Researcher: The target is a bacterial protein, or possibly one domain of it, annotated as an ETC complex I subunit conserved region. The binder is a nanobody, and numbering runs sequentially along each chain.

Target: MSNVFVEARPKGKAEGQPITDFVVEDHADHVLATFKTQKEAIDWAKRNGHSPHVARVRHLNDKKKPDQWRLV

Starting nanobody: QVQLVESGGGLVQPGGSLRLSCAASGFTFSDYAMGWFRQDPGKEREFVAALDWDGSNTAYADSVKGRFTISRDNAKNTLYLQMNNPKPEDTAVYYCARSDNLYYLTVVEEYDYWGQGTQVTVSS

Predicted structure:
């Protein structure tokens, strides 16, 4: 079981603005999978034995700052 | 295109009840969190209630807890707000909103699409 990060693209989208998609990334920002919604990304990560972390979509998040992320 | 259409607003007596509905279209409703916000003229939008994709996690503003109930029917693509025992301070325009973030339900910045609003007036 590995930690992965569910992120919206583009990263750091302005308040209230729509996003393009969600990606599941490892700690080094390598994209493992791409989905339309956060739910799909989380479901995929769990189904594949990963521990997904989420954060605010409209914020530039740093994987080295664990208080920005929530394990789900 | 994403559309959210509120209905069910109107005049209600204190202590009565009113049910708001929000019909959603143009997206996979069951993948998104949904919320209700309200706004008086000249004030900022205020969080009222929200729930995650299947309704298993809910959040309420302290001012409505125990009186209002948020729910959703994913088969009908509809969000509801049951308003029991309304008070004059509940008078506002109520907005239905969609969030693509299932885990930050009370954060207004995470809501990307909004309905036109429906007026609720609680007589004093």
């Amino acid at each position: 079981m590995s930690n992965v990060f569910v992120e919206a693209r583009p990263k750091g989208k302005a308040e209230g603005q729509p996003i393009t998609d969600f990606v599941v990334e490892d700690h080094a920002d390598h994209v493992l999978a791409t989905f339309k919604t956060q739910k799909e990304a989380i479901d995929w990560a769990k189904r594949n034995g990963h521990s997904p972390h989420v954060a605010r979509v409209r914020h530039l998040n740093d994987k080295k700052k664990p208080d920005q992320w929530r394990l789900v | 295109q994403v559309q959210l259409v509120e209905s069910g607003g109107g005049l209600v007596q204190p202590g009565g009840s009113l049910r708001l509905s929000c019909a959603a279209s143009g997206f996979t409703f069951s993948d998104y969190a949904m919320g209700w916000f309200r706004q008086d003229p000249g004030k900022e939008r205020e969080f009222v209630a929200a729930l995650d994709w299947d309704g298993s996690n809910t959040a309420y503003a302290d001012s409505v807890k125990g009186r209002f109930t948020i729910s959703r029917d994913n088969a009908k693509n509809t969000l509801y707000l049951q308003m029991n025992n309304p008070k004059p301070e509940d008078t506002a325009v109520y907005y239905c909103a969609r969030s693509d973030n299932l885990y930050y339900l009370t954060v207004v910045e995470e809501y990307d699409y909004w309905g036109q609003g429906t007026q609720v007036t609680v007589s004093s």

Where is the site?

Modeller: It spans a target helix bearing Q38, K39 and I42, strand residues including F22, V54, A55 and R70, and loop residues such as I19, T37 and R56 to R58. Every structure and binding effect here is computed, so treat each as a plausible estimate that has not been measured.

Researcher: The first round is L102I, in the nanobody's CDR3. What happens?

Modeller: L102I is predicted to destabilize the complex. Either residue lies against target K39 and hydrogen-bonds through its backbone to Q38, so local contacts don't explain it. Farther away, binder D31 loses its hydrogen bond to target T37. The start remains the running best.

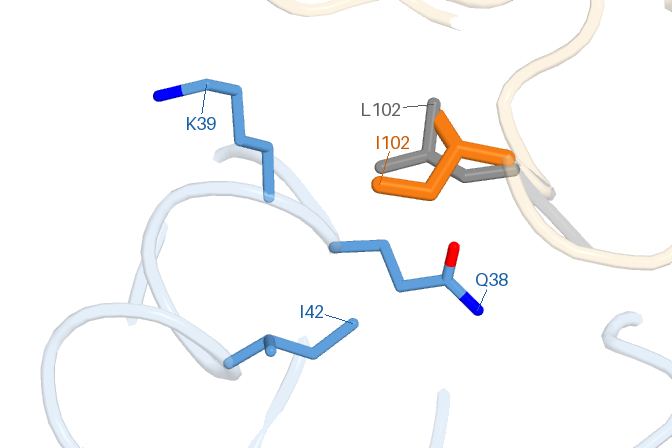
L102I beside target Q38, K39 and I42, with the old side chain gray, the new one orange and target residues blue. The close-ups each come from a single predicted structure, whose polar contacts are dashed; some don't hold up in repeat predictions, and the text doesn't count them.

Researcher: What about S99N/D100Y/Y104F, all in CDR3?

Modeller: This set is predicted to stabilize the complex and becomes the running best. Position 100 gives up a salt bridge to target R58, but tyrosine reaches A8 and I19 as well as F22. Binder F104 adds target V54 to its contacts with A55, R56 and R70, while N99 has no consistent partner. Elsewhere, binder N101 gains a hydrogen bond to the target R56 backbone, and binder E110 loses its salt bridge to that arginine. Covering more nonpolar surface probably helps, though no single mutation can take the credit.

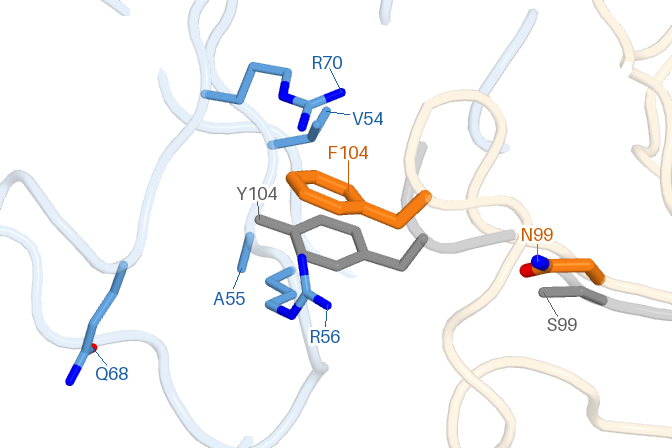
Y104F and S99N with target V54, A55, R56, Q68 and R70.

Researcher: And V107R, further along that loop?

Modeller: It is predicted to destabilize the complex strongly. Valine rests against target R56, whereas arginine hydrogen-bonds to its backbone, and binder N101 loses its bonds to target Q38 and A55. A long, positive side chain may be hard to fit beside an arginine without disturbing the loop. Valine stays.

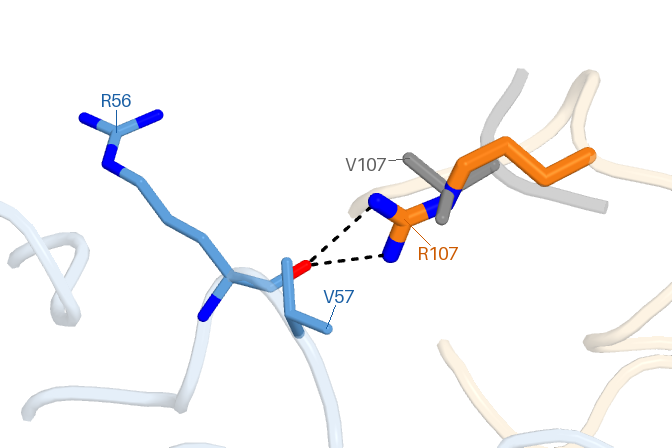
V107R next to target R56 and V57.

Researcher: How does S30V/F104Y/E110L fare?

Modeller: A large destabilization is predicted, so it is dropped. With the hydroxyl restored, binder residue 104 loses target V54 and A55, which suggests that this nonpolar spot prefers phenylalanine. Binder residue 110 leaves target R56, V57 and the R58 backbone for E15. Position 30, in CDR1, only grazes target K39 either way. The individual costs can't be separated.

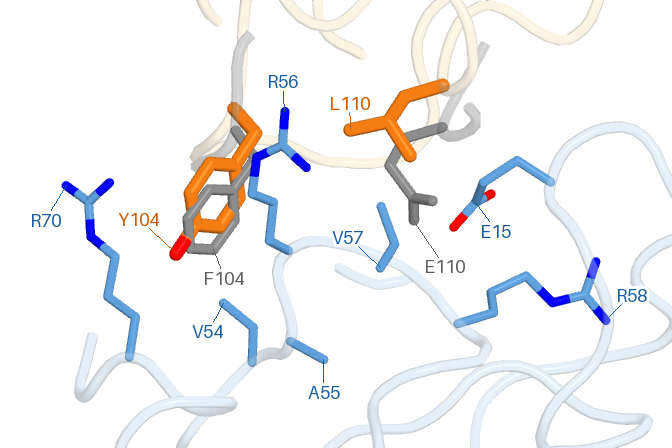
F104Y and E110L with target E15, V54 to R58, and R70.

Researcher: What does Y32H/W53E/Y103A do, with a mutation in each CDR?

Modeller: It is predicted to destabilize the complex severely and is discarded. In the running best, Y32 lies against target T37, W53 against target K39, and Y103 against target I42 and V72. The variant can't be placed reliably, so its contacts are unknown. Losing these large aromatic surfaces together probably removes too much support.

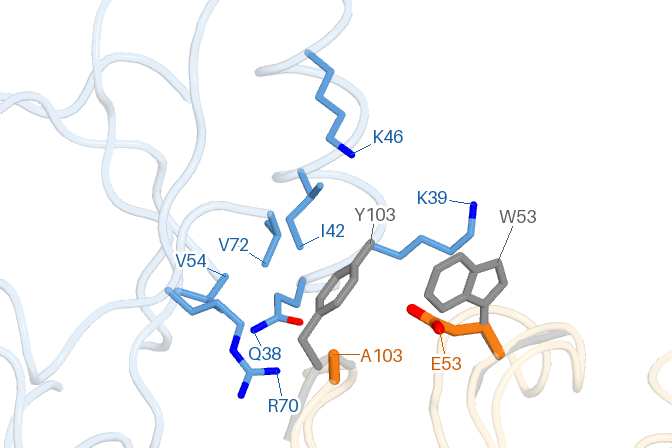
Y103A and W53E laid onto the earlier pose, near target Q38, K39, I42, R70 and V72.

Researcher: And L105G, in CDR3?

Modeller: Glycine is predicted to destabilize the complex, so leucine stays. Leucine has no lasting target contact and glycine only brushes target R70, yet the nanobody shifts. Binder Y100 gains target V57 and R58, while binder D31 loses its bond to target T37 and its contact with K39. Glycine's flexibility may alter the loop's shape.

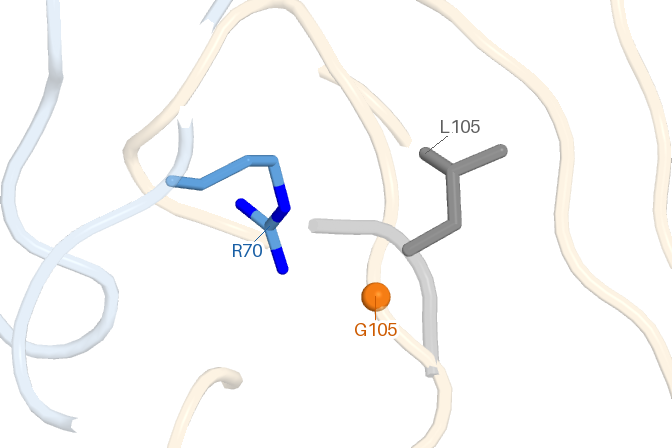
L105G near target R70, with the old binder laid onto the new pose.

Researcher: What comes of the CDR3 charge reversal E109K?

Modeller: The prediction is a strongly destabilized complex, and it is not kept. Glutamate scarcely meets target E15, while lysine settles against it, which looks attractive by charge. Binder Y100 loses target A8, but the contacts don't explain so large a penalty.

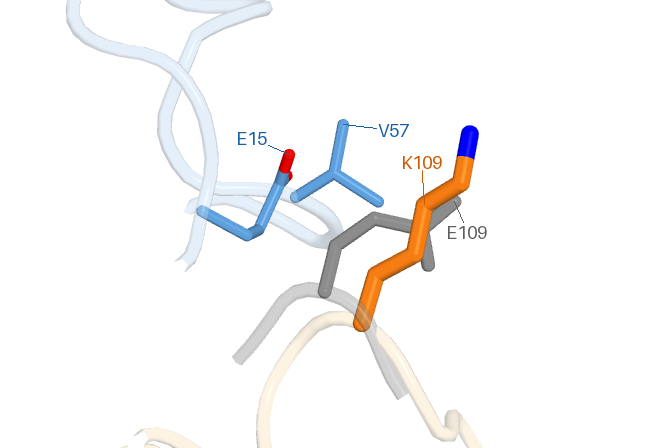
E109K with target E15 and V57.

Researcher: And next door, E110S?

Modeller: Serine is predicted to stabilize the complex, giving a new running best. Glutamate lies against target R56 and V57 and hydrogen-bonds to the R58 backbone, whereas serine merely skims R56. Perhaps confining a carboxylate there without a salt bridge costs more than those contacts return.

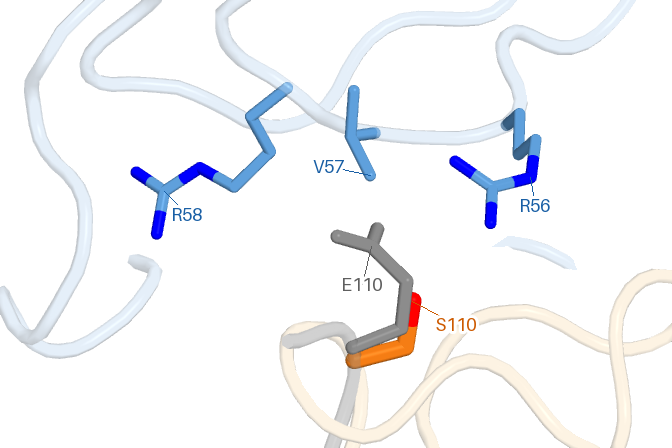
E110S beside target R56, V57 and R58.

Researcher: What does V107R do on this background?

Modeller: Again it is predicted to destabilize the complex greatly, and valine stays. Valine's contact with target R56 gives way to a model with no dependable binding arrangement. That fits the idea that arginine is too long or too positive here.

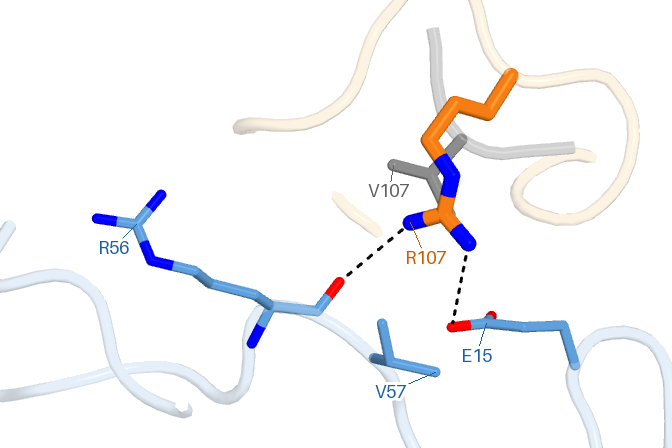
V107R with target E15, R56 and V57.

Researcher: How about D112N, near the end of CDR3?

Modeller: D112N is predicted to destabilize the complex and is set aside. Both side chains only graze target I19, so contacts offer no explanation. The negative charge might help at longer range near the target's arginines.

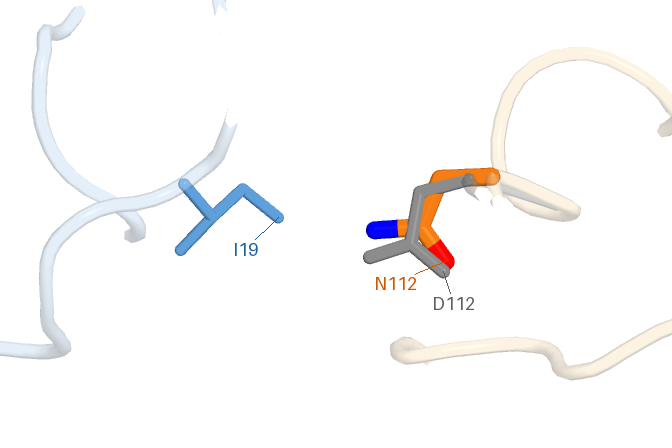
D112N beside target I19.

Researcher: What happens in the round with S30T/Y32L/V107I?

Modeller: The complex is predicted to be much less stable, so the running best stands. Binder I107 keeps valine's contact with target R56, but CDR1 loosens. Position 30 loses its faint contact with target K39, position 32 leaves target T37, and binder D31 loses its bond to T37 and its contact with K39. New CDR3 contacts with target P18, I19 and Q38 apparently don't compensate, though no mutation is isolated.

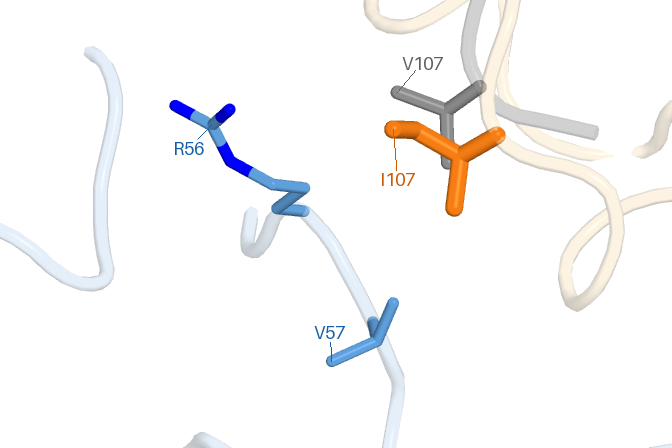
V107I next to target R56 and V57.

Researcher: And the aromatic swaps Y100F/F104W/Y113W?

Modeller: Together they are predicted to destabilize the complex and are not carried forward. Binder residue 100 keeps target I19 and F22 but loses R58, which tyrosine touches in the running best. Binder residue 104 loses target V54, and residue 113 loses a marginal contact with target P18. Ring shape may matter as well as aromatic character.

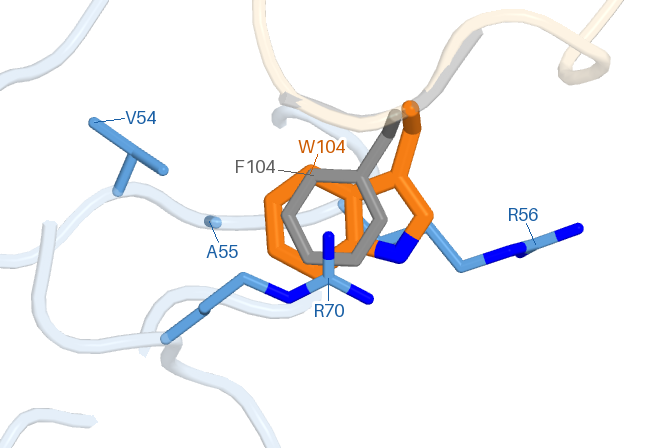
F104W with target V54, A55, R56 and R70.

Researcher: What about F104S alone?

Modeller: It is predicted to destabilize the complex sharply. Phenylalanine covers target V54, A55, R56 and R70, while serine just brushes E15. Binder N101 also loses its bonds to the target A55 and R56 backbone, and binder Y103 its bond to target R70. The ring, which is retained, seems both to fill this patch and to position its neighbors.

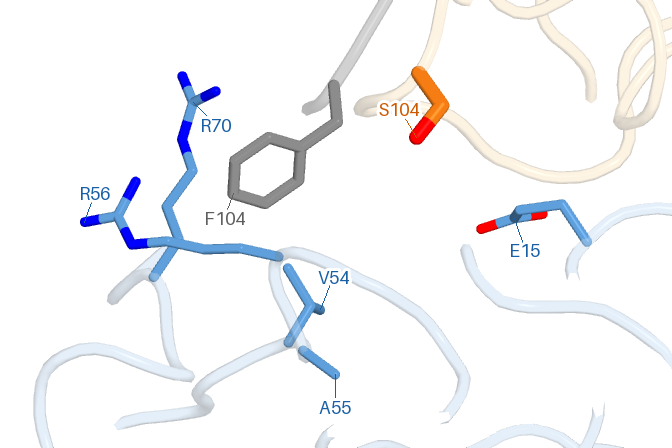
F104S with target E15, V54, A55, R56 and R70.

Researcher: And Y100E?

Modeller: Heavy destabilization is predicted, so tyrosine stays. Its ring lies against target I19, F22 and R58, whereas the glutamate variant has no trustworthy placement. A carboxylate probably suits that partly nonpolar surface poorly, despite the nearby arginine.

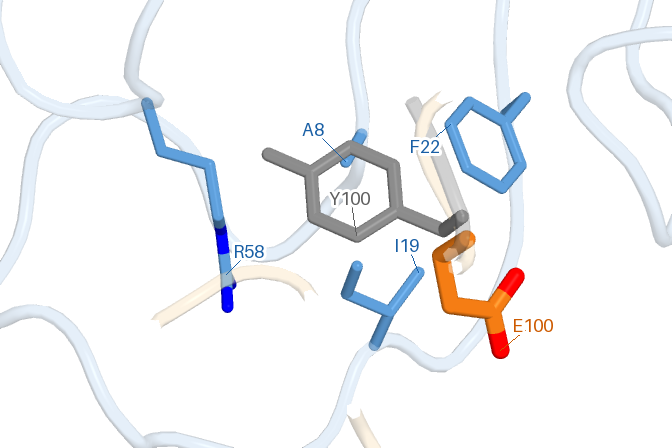
Y100E with target A8, I19, F22 and R58.

Researcher: What does L102I do in the current running best?

Modeller: This time it is predicted to stabilize the complex, and it is kept. Isoleucine preserves the backbone bond to target Q38 and the contact with K39, and now also reaches I42. That contact is absent in the first round, so the intervening CDR3 mutations may let the branched side chain sit better against the helix.

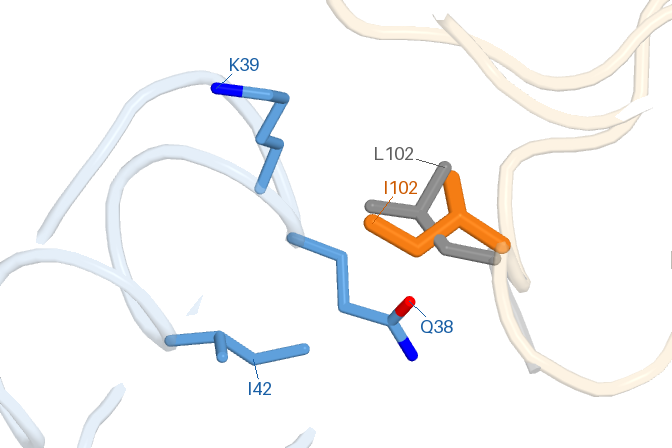
L102I beside target Q38, K39 and I42.

Researcher: And L105G/S110E/D112L?

Modeller: Predicted stability is essentially unchanged, so the running best holds. Binder E110 forms salt bridges with target R56 and R70, where serine only skims R56. Binder residue 112 moves from the edge of target I19 onto V57, and binder G105 brushes target R70. The nanobody shifts, pairing its R98 with target E15 but pulling its D31 off target T37 and K39. Gains and losses appear to cancel.

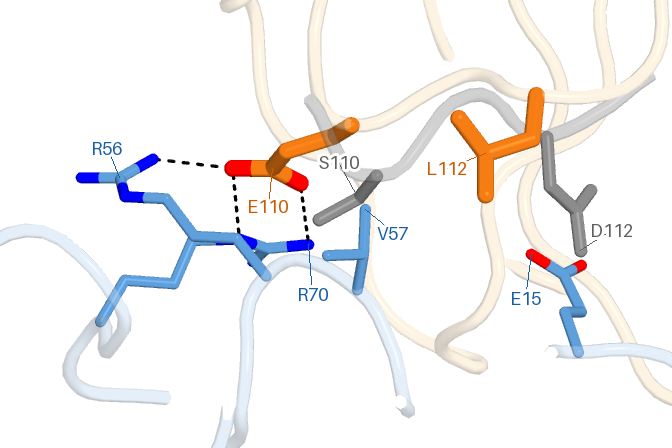
S110E and D112L with target E15, R56, V57 and R70, the old binder laid onto the new pose.

Researcher: Which design is best overall?

Modeller: The one carrying S99N/D100Y/L102I/Y104F/E110S. It is predicted to form a far more stable complex than the start, with a confidently modelled interface.

Final nanobody: QVQLVESGGGLVQPGGSLRLSCAASGFTFSDYAMGWFRQDPGKEREFVAALDWDGSNTAYADSVKGRFTISRDNAKNTLYLQMNNPKPEDTAVYYCARNYNIYFLTVVESYDYWGQGTQVTVSS

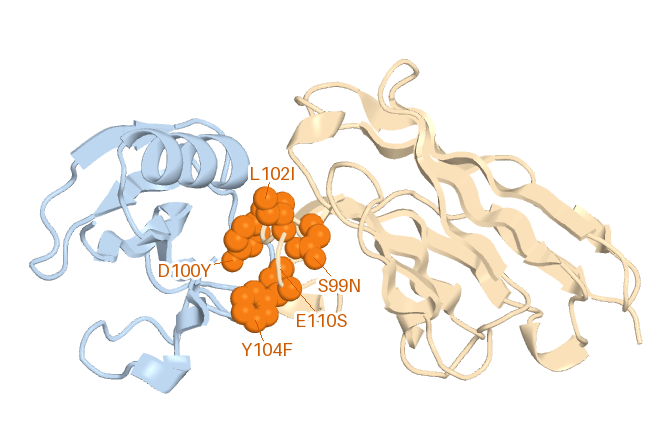
The final complex, with the target pale blue, the binder pale orange and side chains that differ from the start as orange spheres.

Researcher: So what does this target want from a binder?

Modeller: The predictions favor an interface carried by CDR3 positions 100 to 104. They favor tyrosine at 100 against target I19 and F22, and asparagine at 101 bonding to target Q38 and the A55 and R56 backbone. Isoleucine at 102 reaches target I42, though its benefit depends on the surrounding loop. Tyrosine at 103 covers target I42 and V72, and phenylalanine at 104 fits target V54, A55, R56 and R70.

Around that core, they favor binder V107 against target R56, a small serine at 110, and keeping binder D31, Y32 and W53 against target T37 and K39, although those residues are never changed alone. They disfavor glutamate at 100, serine at 104, arginine at 107, lysine at 109 and, as single mutations, glycine at 105 or asparagine at 112. Despite the site's arginines, close nonpolar fit and backbone hydrogen bonds appear to matter more than added salt bridges.